User: The target is a WapI family immunity protein from Miniimonas: MADLDNRRYAENPWRVTLRTSAPDAEGWRAGSLRLAREAVGDAPAASIECEAALYERDLDRLVAALRSLADADEGLVEFEPLEPSFLVHGRSVAADDVELAWFVDEGMRDSSYSTGTGAGVLLRVDAAALRAFADALEAEGAG

The starting design is a 77-residue minibinder: MKEFDNSDVIAAFRFKNFIVLLAFDGDEVYIRIIRRKDGEYVDLKAVREGGKIIEIDDIDDDEELQAVRDEILRRYR

Predicted structure:
Amino acid sequence: MADLDNRRYAENPWRVTLRTSAPDAEGWRAGSLRLAREAVGDAPAASIECEAALYERDLDRLVAALRSLADADEGLVEFEPLEPSFLVHGRSVAADDVELAWFVDEGMRDSSYSTGTGAGVLLRVDAAALRAFADALEAEGAG
Amino acid sequence: MKEFDNSDVIAAFRFKNFIVLLAFDGDEVYIRIIRRKDGEYVDLKAVREGGKIIEIDDIDDDEELQAVRDEILRRYR
Repeated sequence: MADLDNRRYAENPWRVTLRTSAPDAEGWRAGSLRLAREAVGDAPAASIECEAALYERDLDRLVAALRSLADADEGLVEFEPLEPSFLVHGRSVAADDVELAWFVDEGMRDSSYSTGTGAGVLLRVDAAALRAFADALEAEGAG
Repeated sequence: MKEFDNSDVIAAFRFKNFIVLLAFDGDEVYIRIIRRKDGEYVDLKAVREGGKIIEIDDIDDDEELQAVRDEILRRYR
């Protein structure tokens, strides 16, 4: 299980959690994504969740994309698993300053939305936090 | 256009091939519509009253961007 907190957590306590299984015989991993915010001030706690399926190198591609952002002064990466369920959109804004947006496909959860539409969260994270998240994902995937 | 700052409350959603970011500064709403494929974007301004968007900039003739503008209004009207 890997967690990534928004940089100003006390002020805007969003946390992204991604869990993945070992691959099955055909190369599919089960995934569970949670975008959660603790209650803050008068704002109640919130969460957005989805199940995902990650095929063969999907997890490796995600880890590589996150590391590419953490290592670059600039950059734009996008990740979506082969079977669409969530989207990661990342931008390296400056040295040690990454915008990382996570979106769930609401069409899989609410028939009033089309596929490829959904609410999400934007995190700002530093490079060290992003690397730690990528490392945790990789370690889980290996084990 | 005003740069986004995560110290502000920023709302986000995806609409098909676009990502929409909204930054609130009092009654002013700064909106960035980002095309996923290349990161190119268009910025809009809007005004809210009573927590709802009551006014939003027009977009030049582009059916995809008009659909995104309509989705913003649907979510925040």

Where do they meet?

Model: Mainly along the target's strands. Binder A12 and R14 pair backbones with target G120 and G118, while binder I19 and L21 rest against target H89, F103 and L122. Binder R14, R36 and R75 form salt bridges with target E80, E78 and E106, respectively. All structures and binding outcomes here are computed, not measured.

User: What does E71A do?

Model: Predicted binding stays about the same. This binder helix position has no lasting target contact as glutamate or alanine. Binder N6 gains a hydrogen bond to target R124, but the starting design remains the running best.

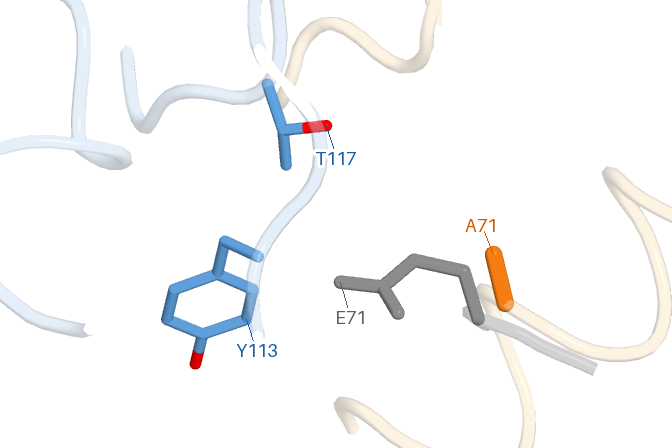
E71A near target Y113 and T117, with the old side chain gray, the new one orange and target residues blue. In every panel, a dashed line is a polar contact in that particular model; the discussion ignores those that don't recur across predictions.

User: And D5E+N6D+K16S?

Model: Little change is expected. In the binder's loops, E5 and D6 form salt bridges with target R124 and R8, while S16 gives up lysine's faint touch on target G116. The new charge pairs may be too exposed to water to add much.

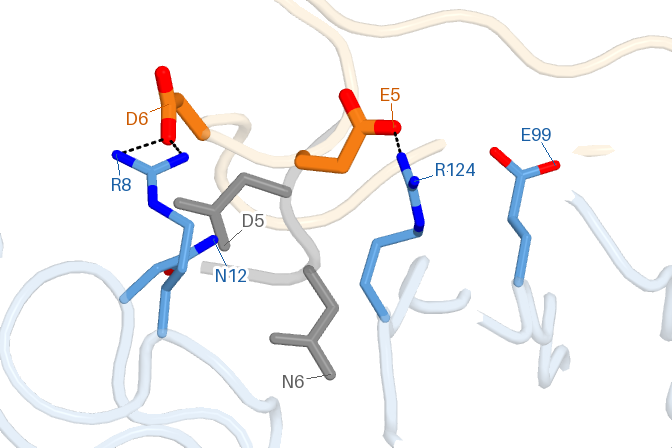
D5E and N6D with target R8, N12, E99 and R124, the old binder overlaid on the new pose.

User: What about I19S?

Model: This variant is expected to be a weaker binder, and it has no reliable pose. On the binder's second strand, I19 lies against target H89 and F103. Serine is probably too small and polar to cover those rings.

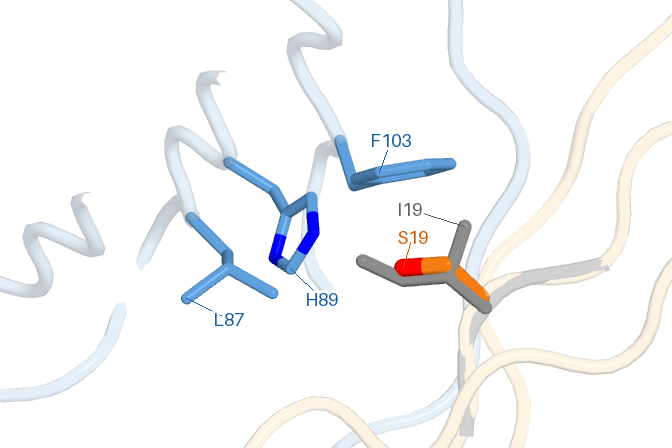
I19S overlaid on the earlier pose, with target L87, H89 and F103.

User: How does I10E fare?

Model: It is predicted to bind about as well. On the binder's first strand, I10 only grazes target L122, and glutamate makes no lasting contact, so little seems to be at stake.

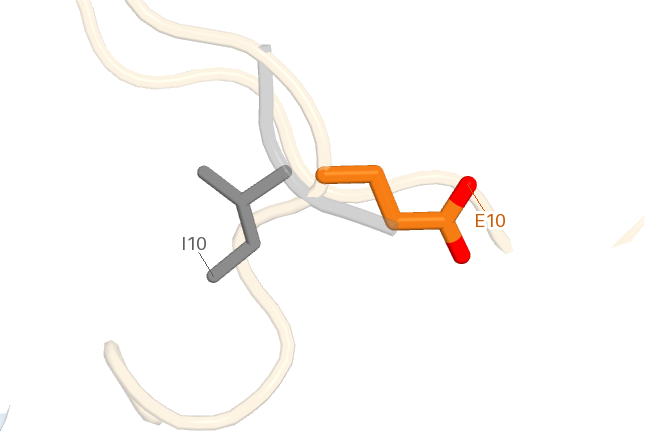
I10E, with the old binder overlaid on the new pose.

User: What happens with R36K?

Model: A weaker binder is expected. Binder loop residue 36 loses its salt bridge with target E78 and merely brushes target L76. The pose shifts, adding some packing elsewhere but breaking binder R75's bridge to target E106. Lysine keeps the charge, but may lack the reach and forked tip that let arginine engage E78.

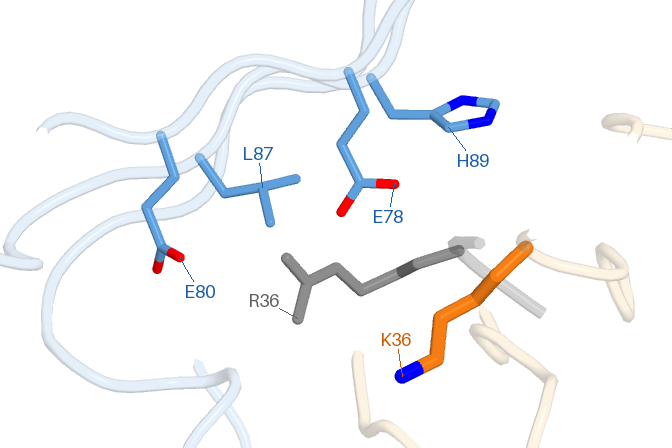
R36K with target E78, E80, L87 and H89.

User: And K16N+R36Y+E71V?

Model: This too is expected to be a weaker binder, with no trustworthy pose. Tyrosine cannot reproduce the salt bridge to target E78, but the three edits come together, so none can be singled out.

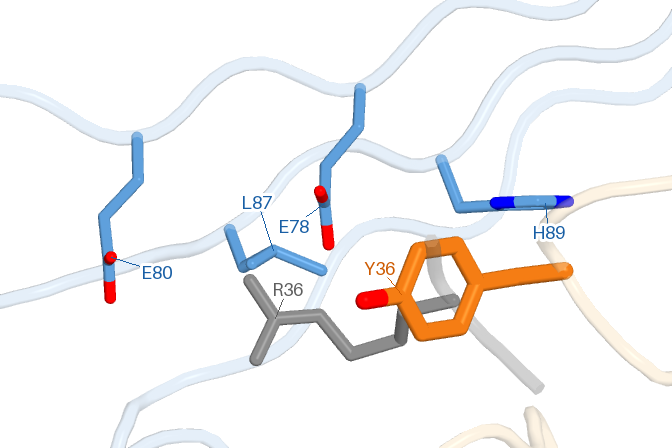
R36Y with target E78, E80, L87 and H89.

User: What about F15L+R36M?

Model: Predicted binding is roughly level, so the starting design stays the running best. Binder L15, like phenylalanine, skims target G116 and T117. Binder M36 trades the salt bridge for packing against target L87 and H89, plus a backbone hydrogen bond to H89. The pose shifts and binder R75 again loses target E106, so the new contacts may offset the lost ones.

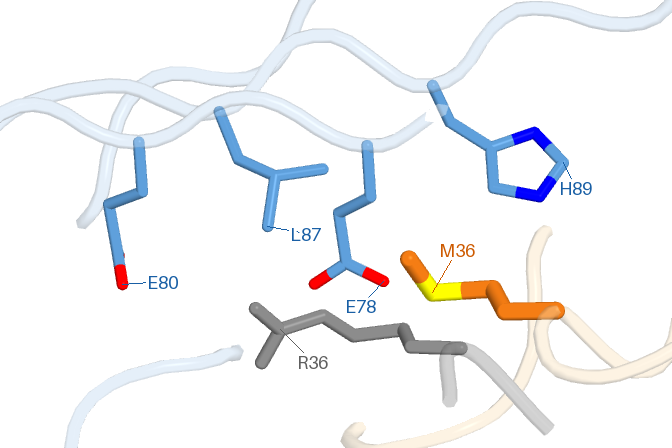
R36M with target E78, E80, L87 and H89.

User: How does D8N+F15H+V47I do?

Model: It is expected to be a stronger binder and becomes the running best. On the binder's first strand, H15 hydrogen bonds to target T117, which phenylalanine's ring cannot do. Binder K16 and N6 also gain hydrogen bonds, to the target's T115 backbone and R124. Binder positions 8 and 47 make no lasting contact before or after, so H15 is a plausible contributor, though it is not isolated.

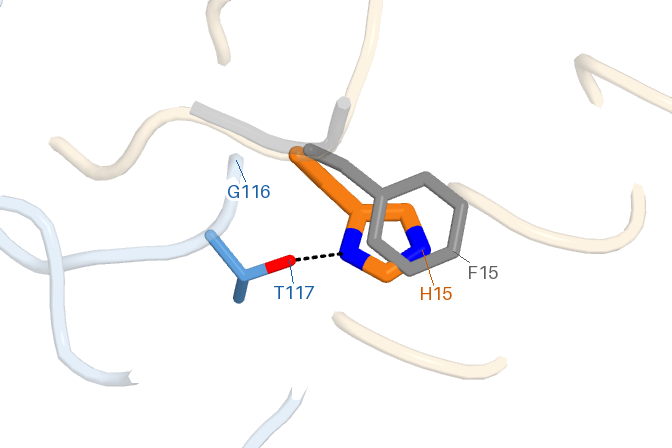
F15H with target G116 and T117.

User: What does E28D+G39N do on that background?

Model: The pair is expected to give a stronger binder, and it carries forward. On the binder's fourth strand, G39 hardly reaches target L76, whereas N39 hydrogen bonds to target H89 and leans on target R91. Binder position 28 has no lasting contact either way, and binder N6 loses its bond to target R124. The added amide may explain the gain, but it is never tested alone.

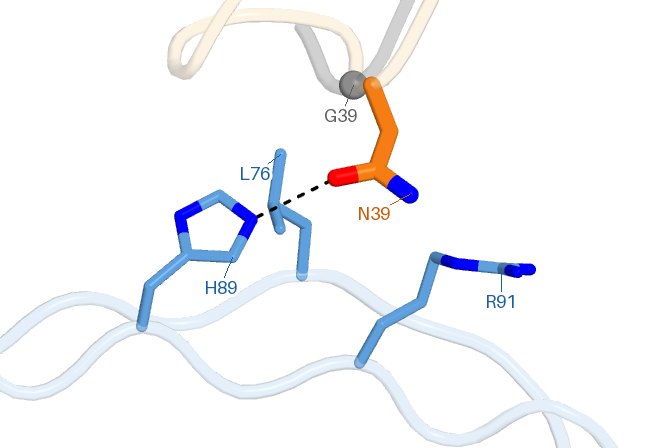
G39N with target L76, H89 and R91.

User: And I59V?

Model: No real difference is predicted. Neither side chain in this binder loop holds on to the target.

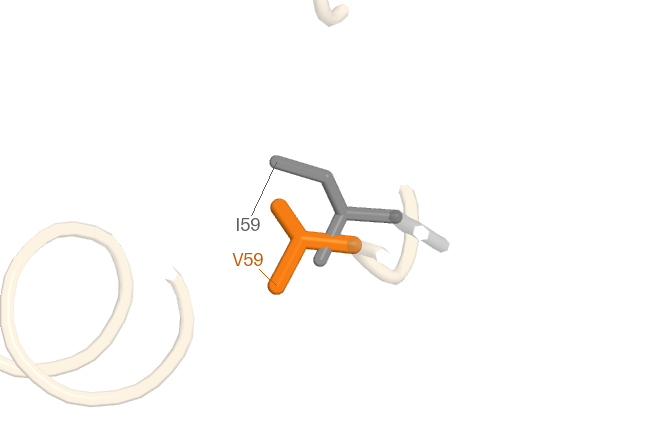
Close-up of I59V.

User: What about D70R?

Model: Expected binding is similar. The charge reverses on the binder's helix, but neither residue finds a steady target partner.

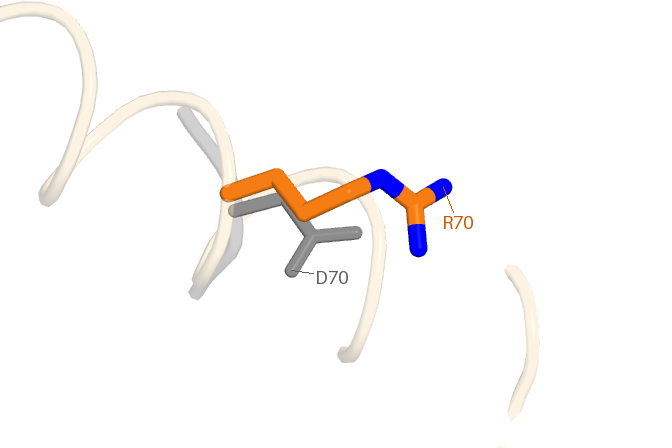
Close-up of D70R.

User: How does R14Y fare?

Model: This variant is expected to be a stronger binder and takes over as the running best. Binder position 14 gives up its salt bridge with target E80 and its hydrogen bond to the target's G116 backbone. Tyrosine keeps the packing on target L87, F103 and G116 and the pairing with G118, and now also lies across T117 and G118. Its side chain hydrogen bonds to target D105, and its backbone to target T117. A flat ring probably suits the surface these glycines leave open.

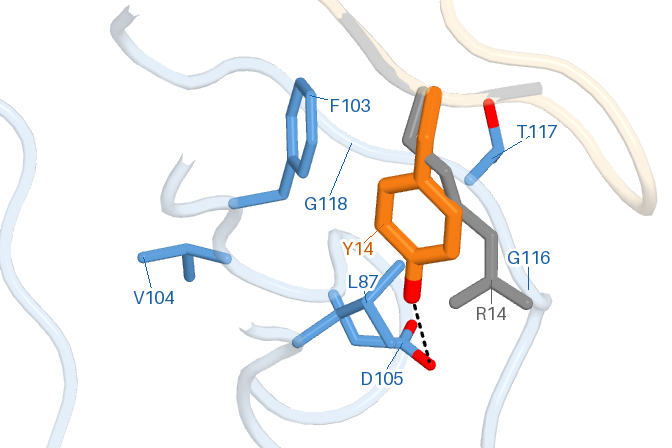
R14Y with target L87, F103, D105 and G116 to G118.

User: And E49D?

Model: Predicted binding hardly moves. This position on the binder's fourth strand has no steady target contact with either acid, and the running best is unchanged.

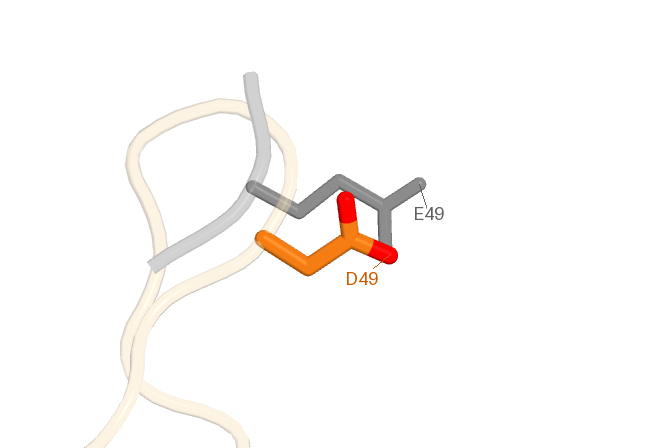
Close-up of E49D.

User: What does Y14R+L73Y do?

Model: The result is expected to be a weaker binder. Binder R14 recovers its bridge to target E80 but loses the bonds to target D105 and T117. Binder helix position 73 makes no lasting contact either way, so undoing the tyrosine at 14 is the likelier cause.

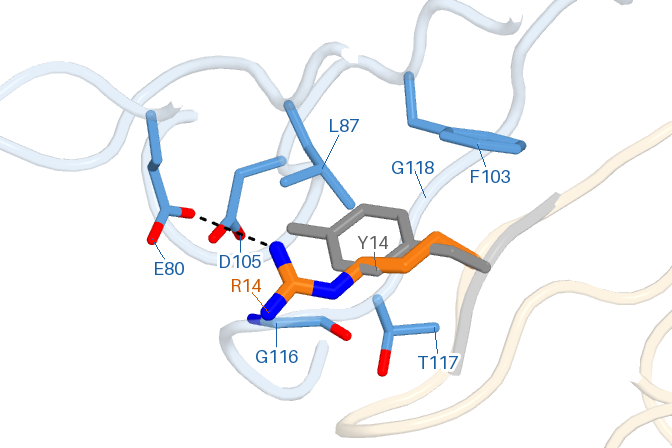
Y14R with target E80, L87, F103, D105 and G116 to G118.

User: What about Y14H?

Model: Histidine is also expected to make a weaker binder. It covers the same target residues and hydrogen bonds to the target's G116 backbone, but lacks the bonds to target D105 and T117. A ring alone seems insufficient, and tyrosine's length and hydroxyl probably matter.

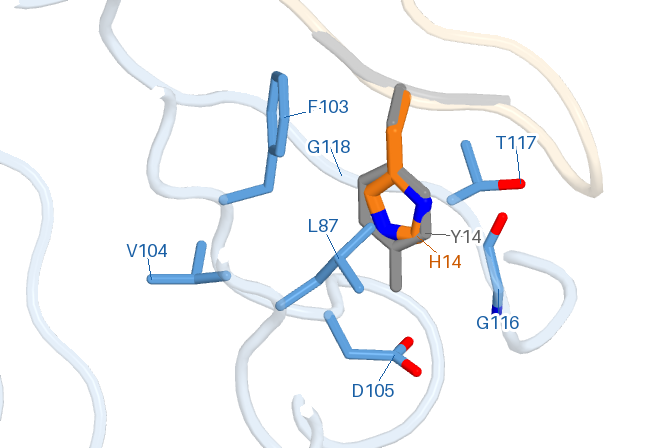
Y14H with target L87, F103, D105 and G116 to G118.

User: And V9P+Y14R?

Model: The prediction is for a weaker binder. Binder R14 again loses tyrosine's contacts. In the binder's loop, V9 has a backbone hydrogen bond to target N12 and rests on target L122, and proline, which has no backbone NH, keeps neither. Both edits may cost something, but proline's share is unknown.

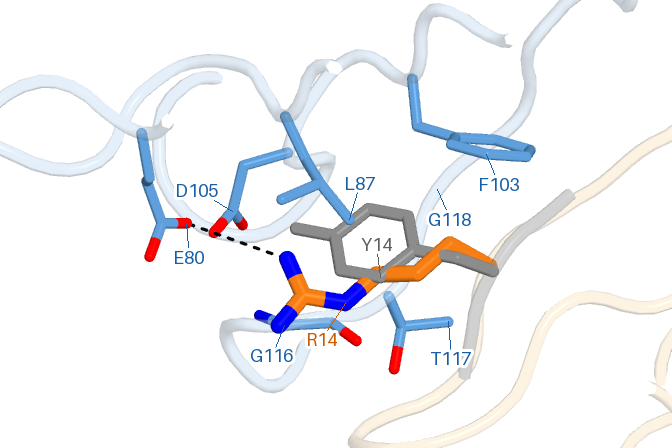
Y14R with target E80, L87, F103, D105 and G116 to G118.

User: How does R74Y do?

Model: It is expected to bind much like the running best and is not kept. On the binder's helix, R74 by now only brushes target E106, and tyrosine makes no lasting contact.

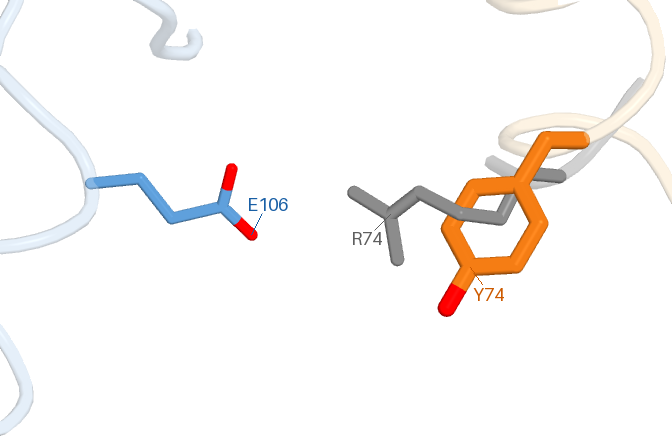
R74Y with target E106.

User: Which design comes out best overall?

Model: The one carrying D8N+R14Y+F15H+E28D+G39N+V47I, which has a confidently modelled interface and is expected to be a much stronger binder than the start: MKEFDNSNVIAAFYHKNFIVLLAFDGDDVYIRIIRRKDNEYVDLKAIREGGKIIEIDDIDDDEELQAVRDEILRRYR

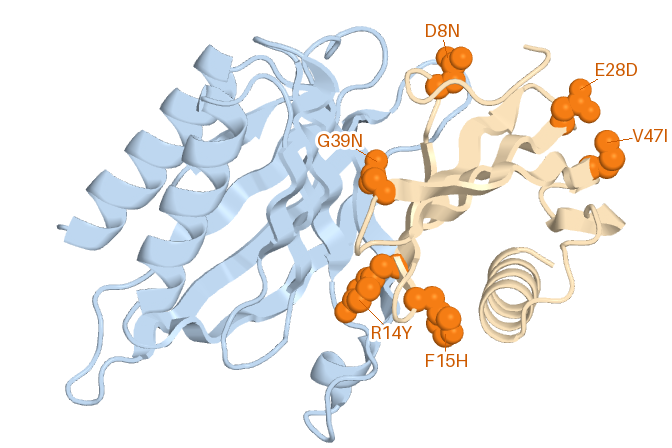
The final complex, with the target pale blue, the binder pale orange and the changed side chains as orange spheres.

User: What does this target want from a binder?

Model: The predictions favor a strand paired with target G116, G118 and G120 through binder positions 16, 14 and 12. Position 14 does best with tyrosine, which covers target L87 and F103 and reaches target D105. Binder I19 supplies hydrophobic bulk against target H89 and F103, with binder V9 and L21 on target L122.

Around this core, they favor hydrogen-bonding side chains, binder H15 for target T117 and binder N39 for target H89, though each arrives with other edits. Binder R36 and R75 pair with target E78 and E106, and methionine at 36 appears tolerable alongside F15L.

The predictions argue against serine at binder position 19, lysine at 36, and arginine or histidine in place of Y14. Tyrosine at 36 and proline at 9 are suspect, but appear only in combinations. Single edits at binder positions 10, 49, 59, 70, 71 and 74, which have little or no target contact, make little predicted difference.